# Fitting a nanobody to the strands of an ACT domain

A binder that settles on exposed β-strands has a mixed chemical problem to solve. It must cover nonpolar side chains while leaving the neighbouring polar and charged groups with partners or with access to water. Here the strands belong to an ACT domain-containing protein from Spirosoma, and the binder is a nanobody.

Target sequence: MHTSLISSQSDAKELVAHVTYQIAGFDRLNFVSDITNTIPQDEGYTIRALAFEGDGIQASGLLTVQMQEEHRLNGFLVQRLRSVRGMVSVREV

Starting nanobody: EVQLLESGGGEVQPGGSLRLSCAASGFTFSNYWMSWYRQAPGKQREWVSTILRSGTTVYAESVKGRFTISRDNAKNTLYLQMSSLRAEDTAVYYCAKWAPPGSDSNDPVDSWGQGTLVTVKP

This is the structural model for those sequences.
Amino acid sequence: MHTSLISSQSDAKELVAHVTYQIAGFDRLNFVSDITNTIPQDEGYTIRALAFEGDGIQASGLLTVQMQEEHRLNGFLVQRLRSVRGMVSVREV
Amino acid sequence: EVQLLESGGGEVQPGGSLRLSCAASGFTFSNYWMSWYRQAPGKQREWVSTILRSGTTVYAESVKGRFTISRDNAKNTLYLQMSSLRAEDTAVYYCAKWAPPGSDSNDPVDSWGQGTLVTVKP
């Protein structure tokens, strides 16, 4: 009987944040896949939305990540995203 | 000068539908990402949805499956089709024009409309 998992996830939902980032960088092979691979999904982060467009020079888009509220405030994810090769800007919408 | 003028707000029962419009002028509409934001009384402004230049759409988790953003570049108009409305959707809804991606601006949005009120009755 695993009813505690349902109750635990229901309670944790009140402490969950969804954060959307505007991202722009160089339109290069694997730019978007490198962004998704940077998200530490084994540490309580979940990608909820990803939409990018590019023109061969610049790639830009929106990335929505679900995380625990306490993680939102420490800036950890923004600093990881800014380290992706070819990244130009990351800012919360 | 950039102008964004929202319309279509009003009162609706829970489960109802409304369509918001935003008439845009003063810029080349098709070159920009456009968004809807909302602000409930006493709360911070909240992102709702964005439509990219390509027509690709992204939604806040709270509205996925219920709201549809769209644009008509020939009419310089942004839309938000809202359905399955709930009391928590009550807010002033704002049309927003984004600065070009990768700009040096501290704020991704560079222009706001005046807002249109949506009230979902209890």

Every structure and binding outcome below is computed, not measured. Residues are numbered sequentially along each chain, without an antibody numbering scheme.

In the starting model, Trp33 in the binder's CDR1 loop lies against target Gln22, Ser60, Gly61 and Leu62. CDR2 gathers around target Glu53, which forms a salt bridge with binder Arg53, while CDR3 reaches target Gln58 and Arg91. Each step mutates the template, meaning the best design so far.

## Step 1: p.Thr56Ser

How should p.Thr56Ser rank against the starting template in predicted binding?

Result: Above it. In CDR2, Thr56 rests against target Ala51, whereas serine keeps the hydroxyl, drops a methyl group and only grazes that residue. Reduced contact does not itself explain the gain, though a smaller side chain may fit more easily. Ser56 is carried forward.

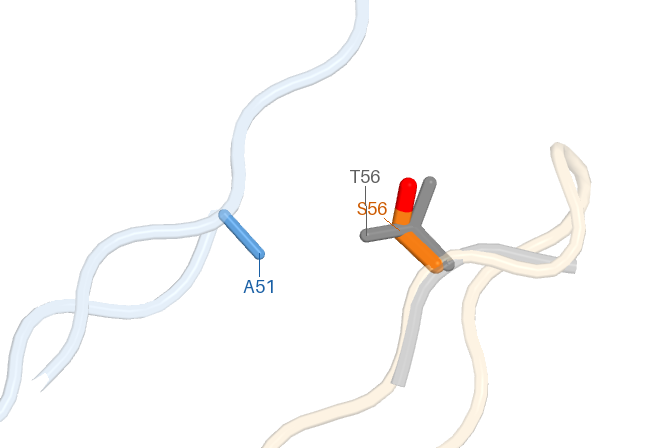
The p.Thr56Ser site, with the old side chain in gray, the new one in orange and target Ala51 in blue. In every panel, a dashed line is a polar contact in that particular model; only those that persist from model to model count as bonds in the text.

## Step 2: p.Pro108Ala

True or false: p.Pro108Ala is predicted to outperform the template in binding.

Result: False, the two are about tied. Pro108 in CDR3 leans on target Arg91. Alanine only brushes target Gln22 and Arg91, but the backbone of binder Asp107 gains a hydrogen bond to that arginine, which may offset the lost packing. Pro108 stays.

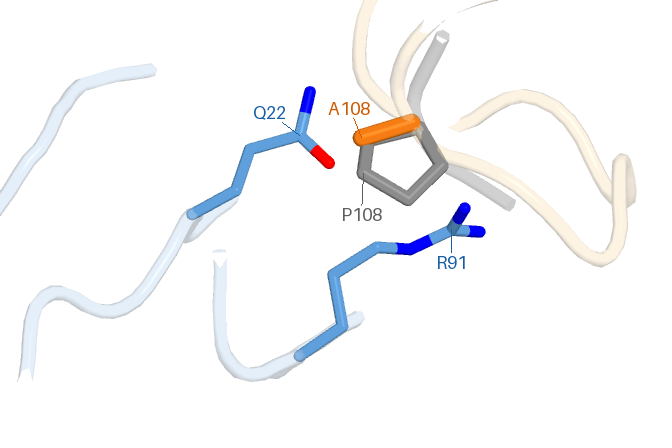
The p.Pro108Ala site beside target Gln22 and Arg91.

## Step 3: p.Ser54His

If we swap in p.Ser54His, is the binder expected to hold the target any differently?

Result: Not really. Ser54 in CDR2 hydrogen-bonds to target Glu53 through both backbone and side chain. Histidine keeps the backbone bond and replaces the other with packing, apparently an even trade. The template keeps Ser54.

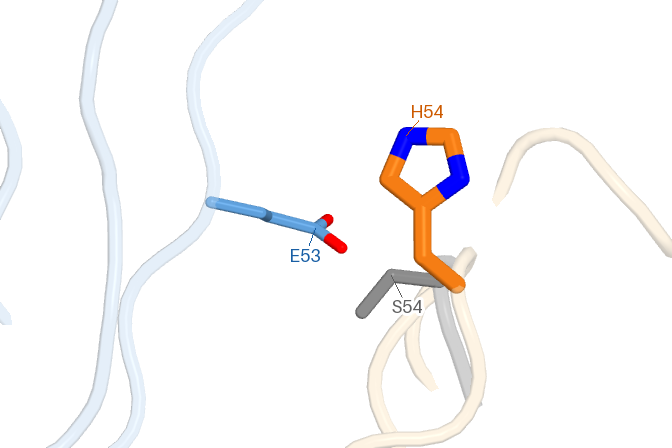
The p.Ser54His site beside target Glu53.

## Step 4: p.Trp33Tyr + p.Asp104Leu

Where does p.Trp33Tyr + p.Asp104Leu stand relative to the template in predicted binding?

Result: Ahead of it. Binder Trp33 spreads over a broad patch and hydrogen-bonds to target Glu53. Tyrosine sits more narrowly on target Ser60 and Gly61, hydrogen-bonding to both backbones and to the serine side chain. In CDR3, Asp104 has no steady contact, and leucine only skims target Arg91.

The new hydrogen bonds are a plausible source of the gain, but this step cannot separate the two mutations. Both join the template.

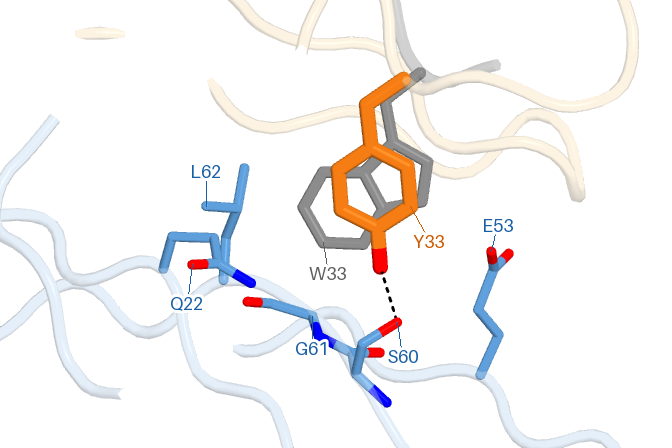
The p.Trp33Tyr site with target Gln22, Glu53, Ser60, Gly61 and Leu62.

## Step 5: p.Leu52Val + p.Ser54His

How should p.Leu52Val + p.Ser54His rank against the template in modelled binding?

Result: Far below it. In the template, binder Leu52 covers target Ala51, Phe52 and Glu53, and binder Ser54 bonds to that glutamate. The variant cannot be placed reliably, so its contacts are unknown.

Histidine alone is tolerated in step 3, which casts suspicion on the shorter, β-branched valine. That test uses an earlier template, however, and the combination could also be responsible. Neither mutation is kept.

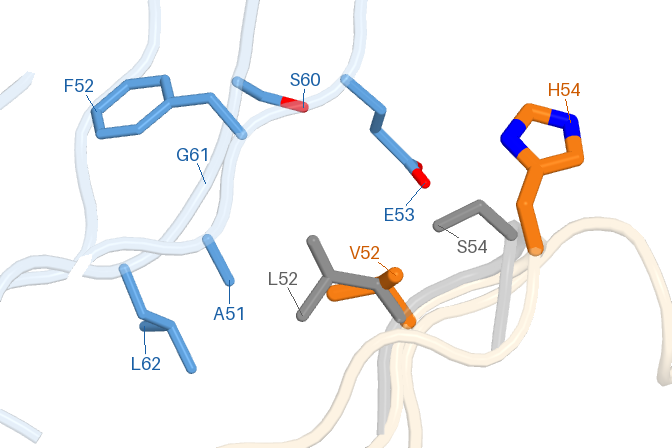
The p.Leu52Val + p.Ser54His variant laid onto the template's pose, with target Ala51 to Glu53 and Ser60 to Leu62.

## Step 6: p.Asn106Gly

True or false: p.Asn106Gly is expected to bind better than the template.

Result: False, they come out about even. Asparagine and glycine at this CDR3 position both make only glancing contact with target Arg91, so the amide side chain seems to contribute little. Asn106 remains.

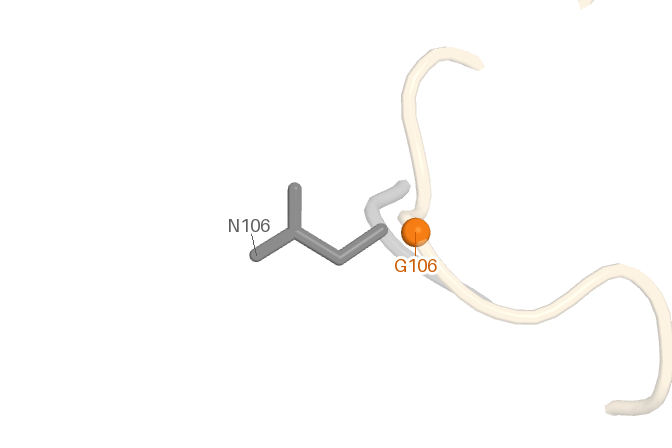
The p.Asn106Gly site, with no target residue close enough to be drawn.

## Step 7: p.Tyr33Lys + p.Leu52Val

If we swap in p.Tyr33Lys + p.Leu52Val, does the predicted hold on the target change?

Result: Yes, it weakens greatly. No dependable bound arrangement emerges. Lysine replaces the ring and hydroxyl that meet target Ser60 and Gly61 with a flexible, charged chain, and valine shortens the side chain lying along target Ala51 to Glu53. Either change could be responsible, and both are dropped.

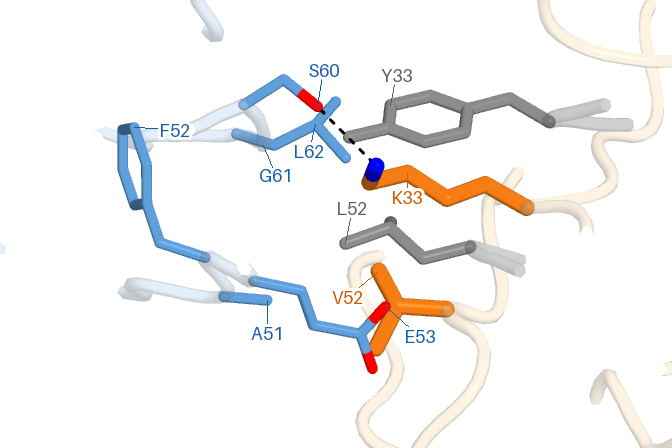
The p.Tyr33Lys + p.Leu52Val sites with target Ala51 to Glu53 and Ser60 to Leu62.

## Step 8: p.Tyr33His + p.Asp107Thr

Where does p.Tyr33His + p.Asp107Thr stand against the template in computed binding?

Result: Far behind. Binder His33 meets target Glu53 and still hydrogen-bonds to target Ser60, but lacks tyrosine's bonds to the target backbone. In CDR3, Thr107 loses aspartate's faint contact with target Arg91.

The binder also shifts. Its Tyr37 and Pro108 engage target Gln22, while its Arg53, Trp98 and Pro101 lose packing against target Glu53, Val93 and Ser60, respectively. Histidine may be too short to stand in for tyrosine, although its effect is not isolated. The template is unchanged.

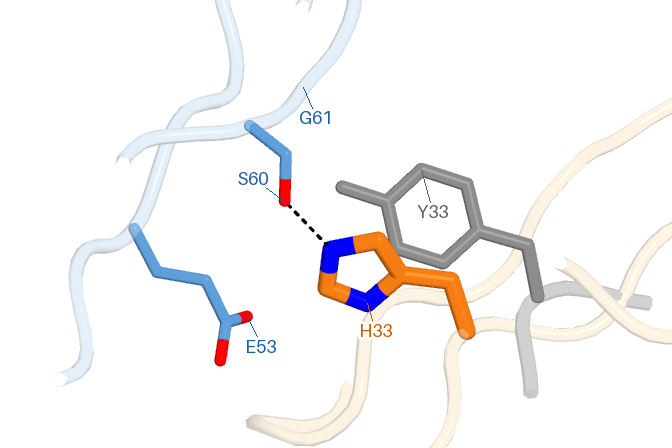
The p.Tyr33His site with target Glu53, Ser60 and Gly61.

## Step 9: p.Ser105Ile

How should p.Ser105Ile rank against the template in expected binding?

Result: Below it. Ser105 in CDR3 hydrogen-bonds through its backbone to target Arg91, whereas isoleucine makes no lasting contact. The pose shifts, bringing binder Leu104 onto target Val88 and binder Pro108 onto target Gln22. Meanwhile binder Tyr33 lets go of target Gly61, and binder Arg53 loses packing with target Glu53.

A bulky, branched residue may reshape the loop, which would explain how a side-chain change costs a backbone bond. Ser105 stays.

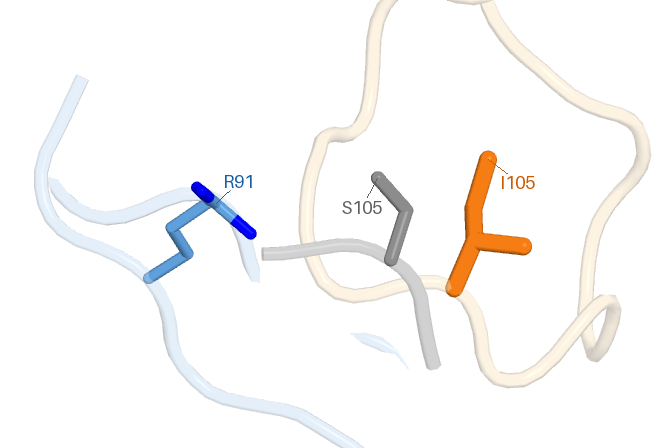
The p.Ser105Ile site beside target Arg91.

## Step 10: p.Ser56Arg

True or false: p.Ser56Arg would outperform the template in modelled binding.

Result: False, it would underperform. Where serine just reaches target Ala51, arginine hydrogen-bonds to the backbone of target Phe52. Binder Tyr33, however, loses both its bond and its packing with target Gly61. Together with step 1, this suggests that a small residue suits this CDR2 position. Ser56 is retained.

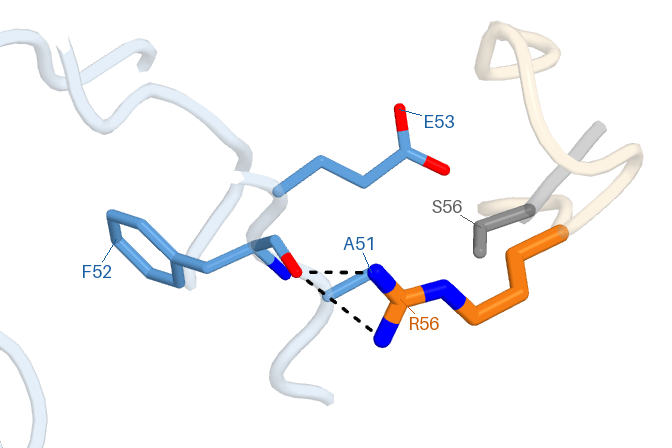
The p.Ser56Arg site with target Ala51, Phe52 and Glu53.

## Step 11: p.Leu52His

With p.Leu52His swapped in, is the binder predicted to hold on any differently?

Result: Yes, it loses much of its hold. Leucine lies against target Ala51, Phe52 and Glu53, and the histidine variant has no trustworthy pose to compare. A rigid, polar ring probably fits this stretch poorly. Considered alongside the two valine-containing variants, this hints that leucine's shape and nonpolar character both matter. Leu52 stays.

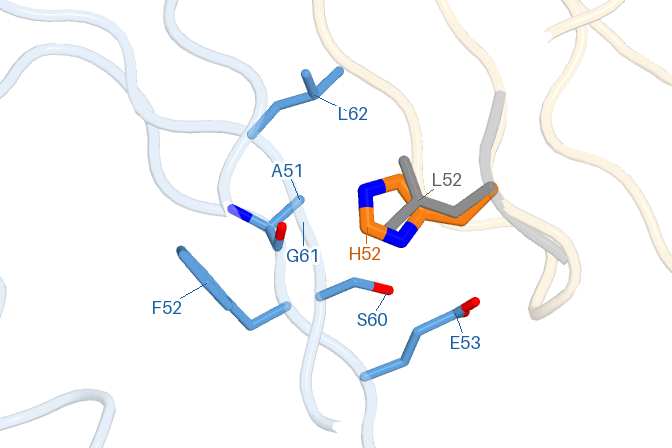
The p.Leu52His variant laid onto the template's pose, with target Ala51 to Glu53 and Ser60 to Leu62.

## Step 12: p.Tyr33Phe

Where does p.Tyr33Phe stand relative to the template in predicted binding?

Result: Behind it. Phenylalanine lacks only tyrosine's hydroxyl. Its ring rests on target Glu53 and Ser60, but the hydrogen bonds to target Ser60 and Gly61 disappear. In CDR3, Gly102 gains a backbone bond to target Gln58, while Pro101 loses packing with target Ser60 and binder Ser105 loses its bond to target Arg91.

This comparison isolates the hydroxyl, whose value probably lies in its hydrogen bonds. Tyr33 is kept.

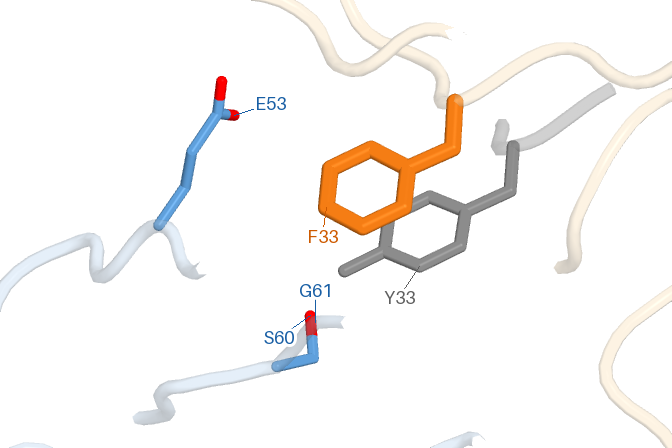
The p.Tyr33Phe site with target Glu53, Ser60 and Gly61.

## Step 13: p.Pro101Tyr

How should p.Pro101Tyr rank against the template in computed binding?

Result: Below it. Pro101 in CDR3 sits against target Ser60 and makes a backbone hydrogen bond to target Gln58. Tyrosine instead lies along target Glu53, Gly54 and Asp55 and bonds to their backbone, while binder Gly102 takes over the bond to target Gln58.

Elsewhere, binder Tyr33 loses its packing with target Ser60 and its bond to target Gly61, and binder Ser105 loses its bond to target Arg91. The new contacts seem not to repay those losses, and Pro101 remains.

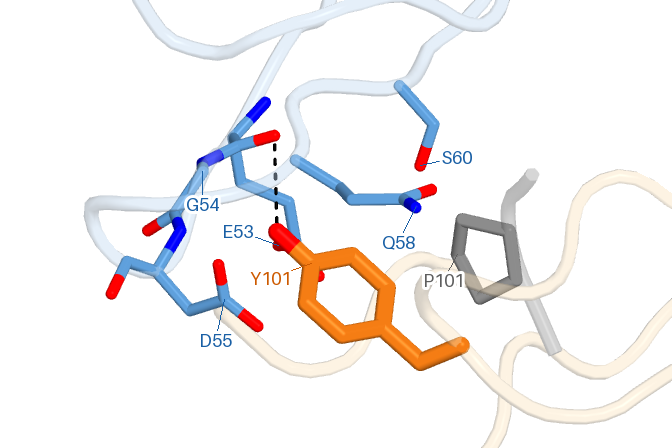
The p.Pro101Tyr site, with the old binder laid onto the new pose beside target Glu53, Gly54, Asp55, Gln58 and Ser60.

## Step 14: p.Ala99Tyr

True or false: p.Ala99Tyr is predicted to outperform the template in binding.

Result: True, it comes out ahead. Ala99 in CDR3 has no stable contact, and tyrosine only brushes target Gln22 and Arg91. Binder Tyr33 exchanges packing with target Ser60 for target Leu62, and binder Pro108 settles against target Val93. The benefit may therefore be indirect, through better coverage of these nonpolar side chains. Tyr99 joins the template.

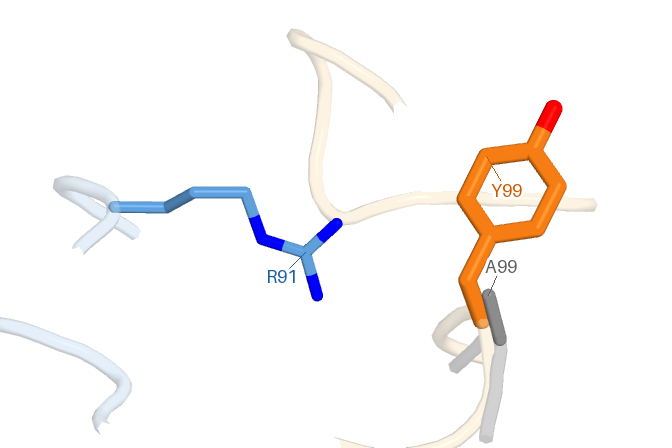
The p.Ala99Tyr site beside target Arg91.

## Step 15: p.Gly102Thr

If we swap in p.Gly102Thr, does the modelled hold on the target change?

Result: Not appreciably. Gly102 in CDR3 lightly touches target Ala24, Gln58, Val88 and Ser89, whereas threonine packs against the glutamine. The backbone bond of binder Pro101 moves from target Gln58 to target Ser89, and binder Pro100 gains one to target Arg91. These changes appear to balance, and Gly102 stays.

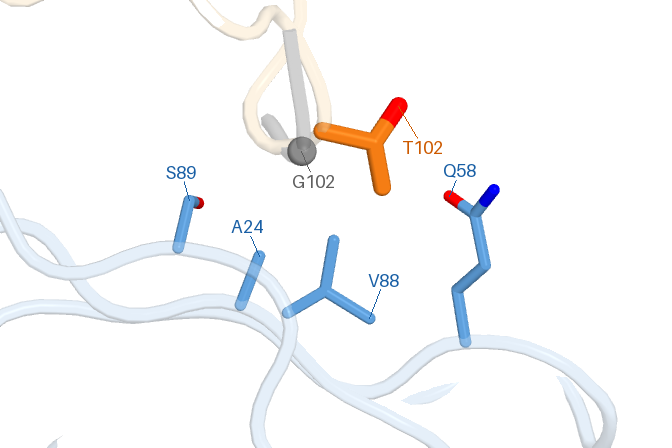
The p.Gly102Thr site with target Ala24, Gln58, Val88 and Ser89.

## Step 16: p.Ser54Asp

Where does p.Ser54Asp stand against the template in expected binding?

Result: Far behind. Binder Ser54 touches and hydrogen-bonds to target Glu53, while the variant yields no reliable placement. Aspartate would put a negative charge beside that glutamate, so repulsion is a likely cause, consistent with the tolerance for largely uncharged histidine in step 3. Ser54 is retained.

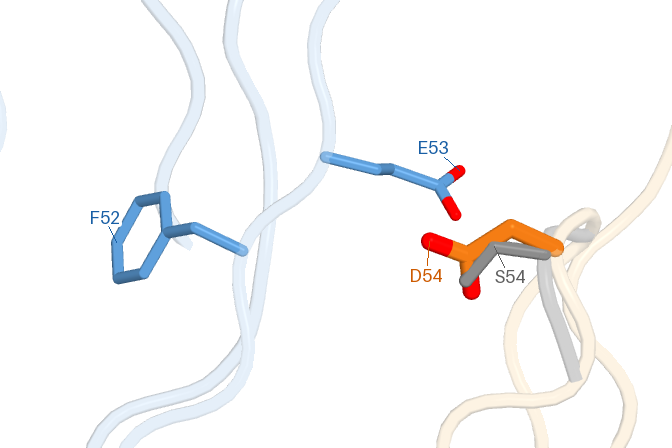
The p.Ser54Asp variant laid onto the template's pose, with target Phe52 and Glu53.

## The resulting design

The best design is the template from step 14, carrying p.Trp33Tyr + p.Thr56Ser + p.Ala99Tyr + p.Asp104Leu. It is predicted to bind far better than the starting nanobody, and its interface is modelled with confidence.

Final sequence: EVQLLESGGGEVQPGGSLRLSCAASGFTFSNYYMSWYRQAPGKQREWVSTILRSGSTVYAESVKGRFTISRDNAKNTLYLQMSSLRAEDTAVYYCAKWYPPGSLSNDPVDSWGQGTLVTVKP

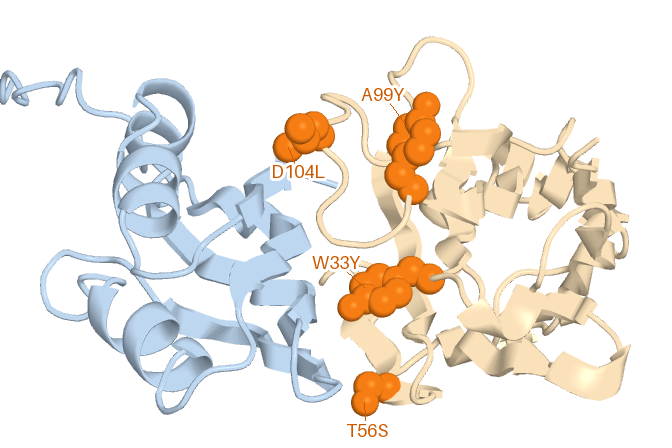
The whole final complex, with the target in pale blue, the binder in pale orange and the side chains that differ from the start as orange spheres.

## What this target wants from a binder

The predictions favor tyrosine at binder position 33, where it can hydrogen-bond to target Ser60 and Gly61. In CDR2 they favor leucine at 52, an uncharged residue such as serine at 54 beside target Glu53, and a small side chain at 56. Binder Arg53 pairs with that glutamate, and binder Trp47, Thr50, Val58 and Trp98 together cover target Leu62 and Val93, although no step tests these positions.

In CDR3, the predictions favor proline at 101 and serine at 105, whose backbones bond to target Gln58 and Arg91, and tyrosine over alanine at 99. Binder positions 102, 106 and 108 each tolerate the one substitution tried, and the separate contribution of Leu104 is unknown.

They disfavor a negative charge at binder position 54, histidine and possibly valine at 52, loss of the hydroxyl at 33, and the bulkier residues tried at 56, 101 and 105. Those bulkier variants all gain new contacts while losing the bond from binder Tyr33 to target Gly61, so the predictions favor preserving that bond before reaching for more.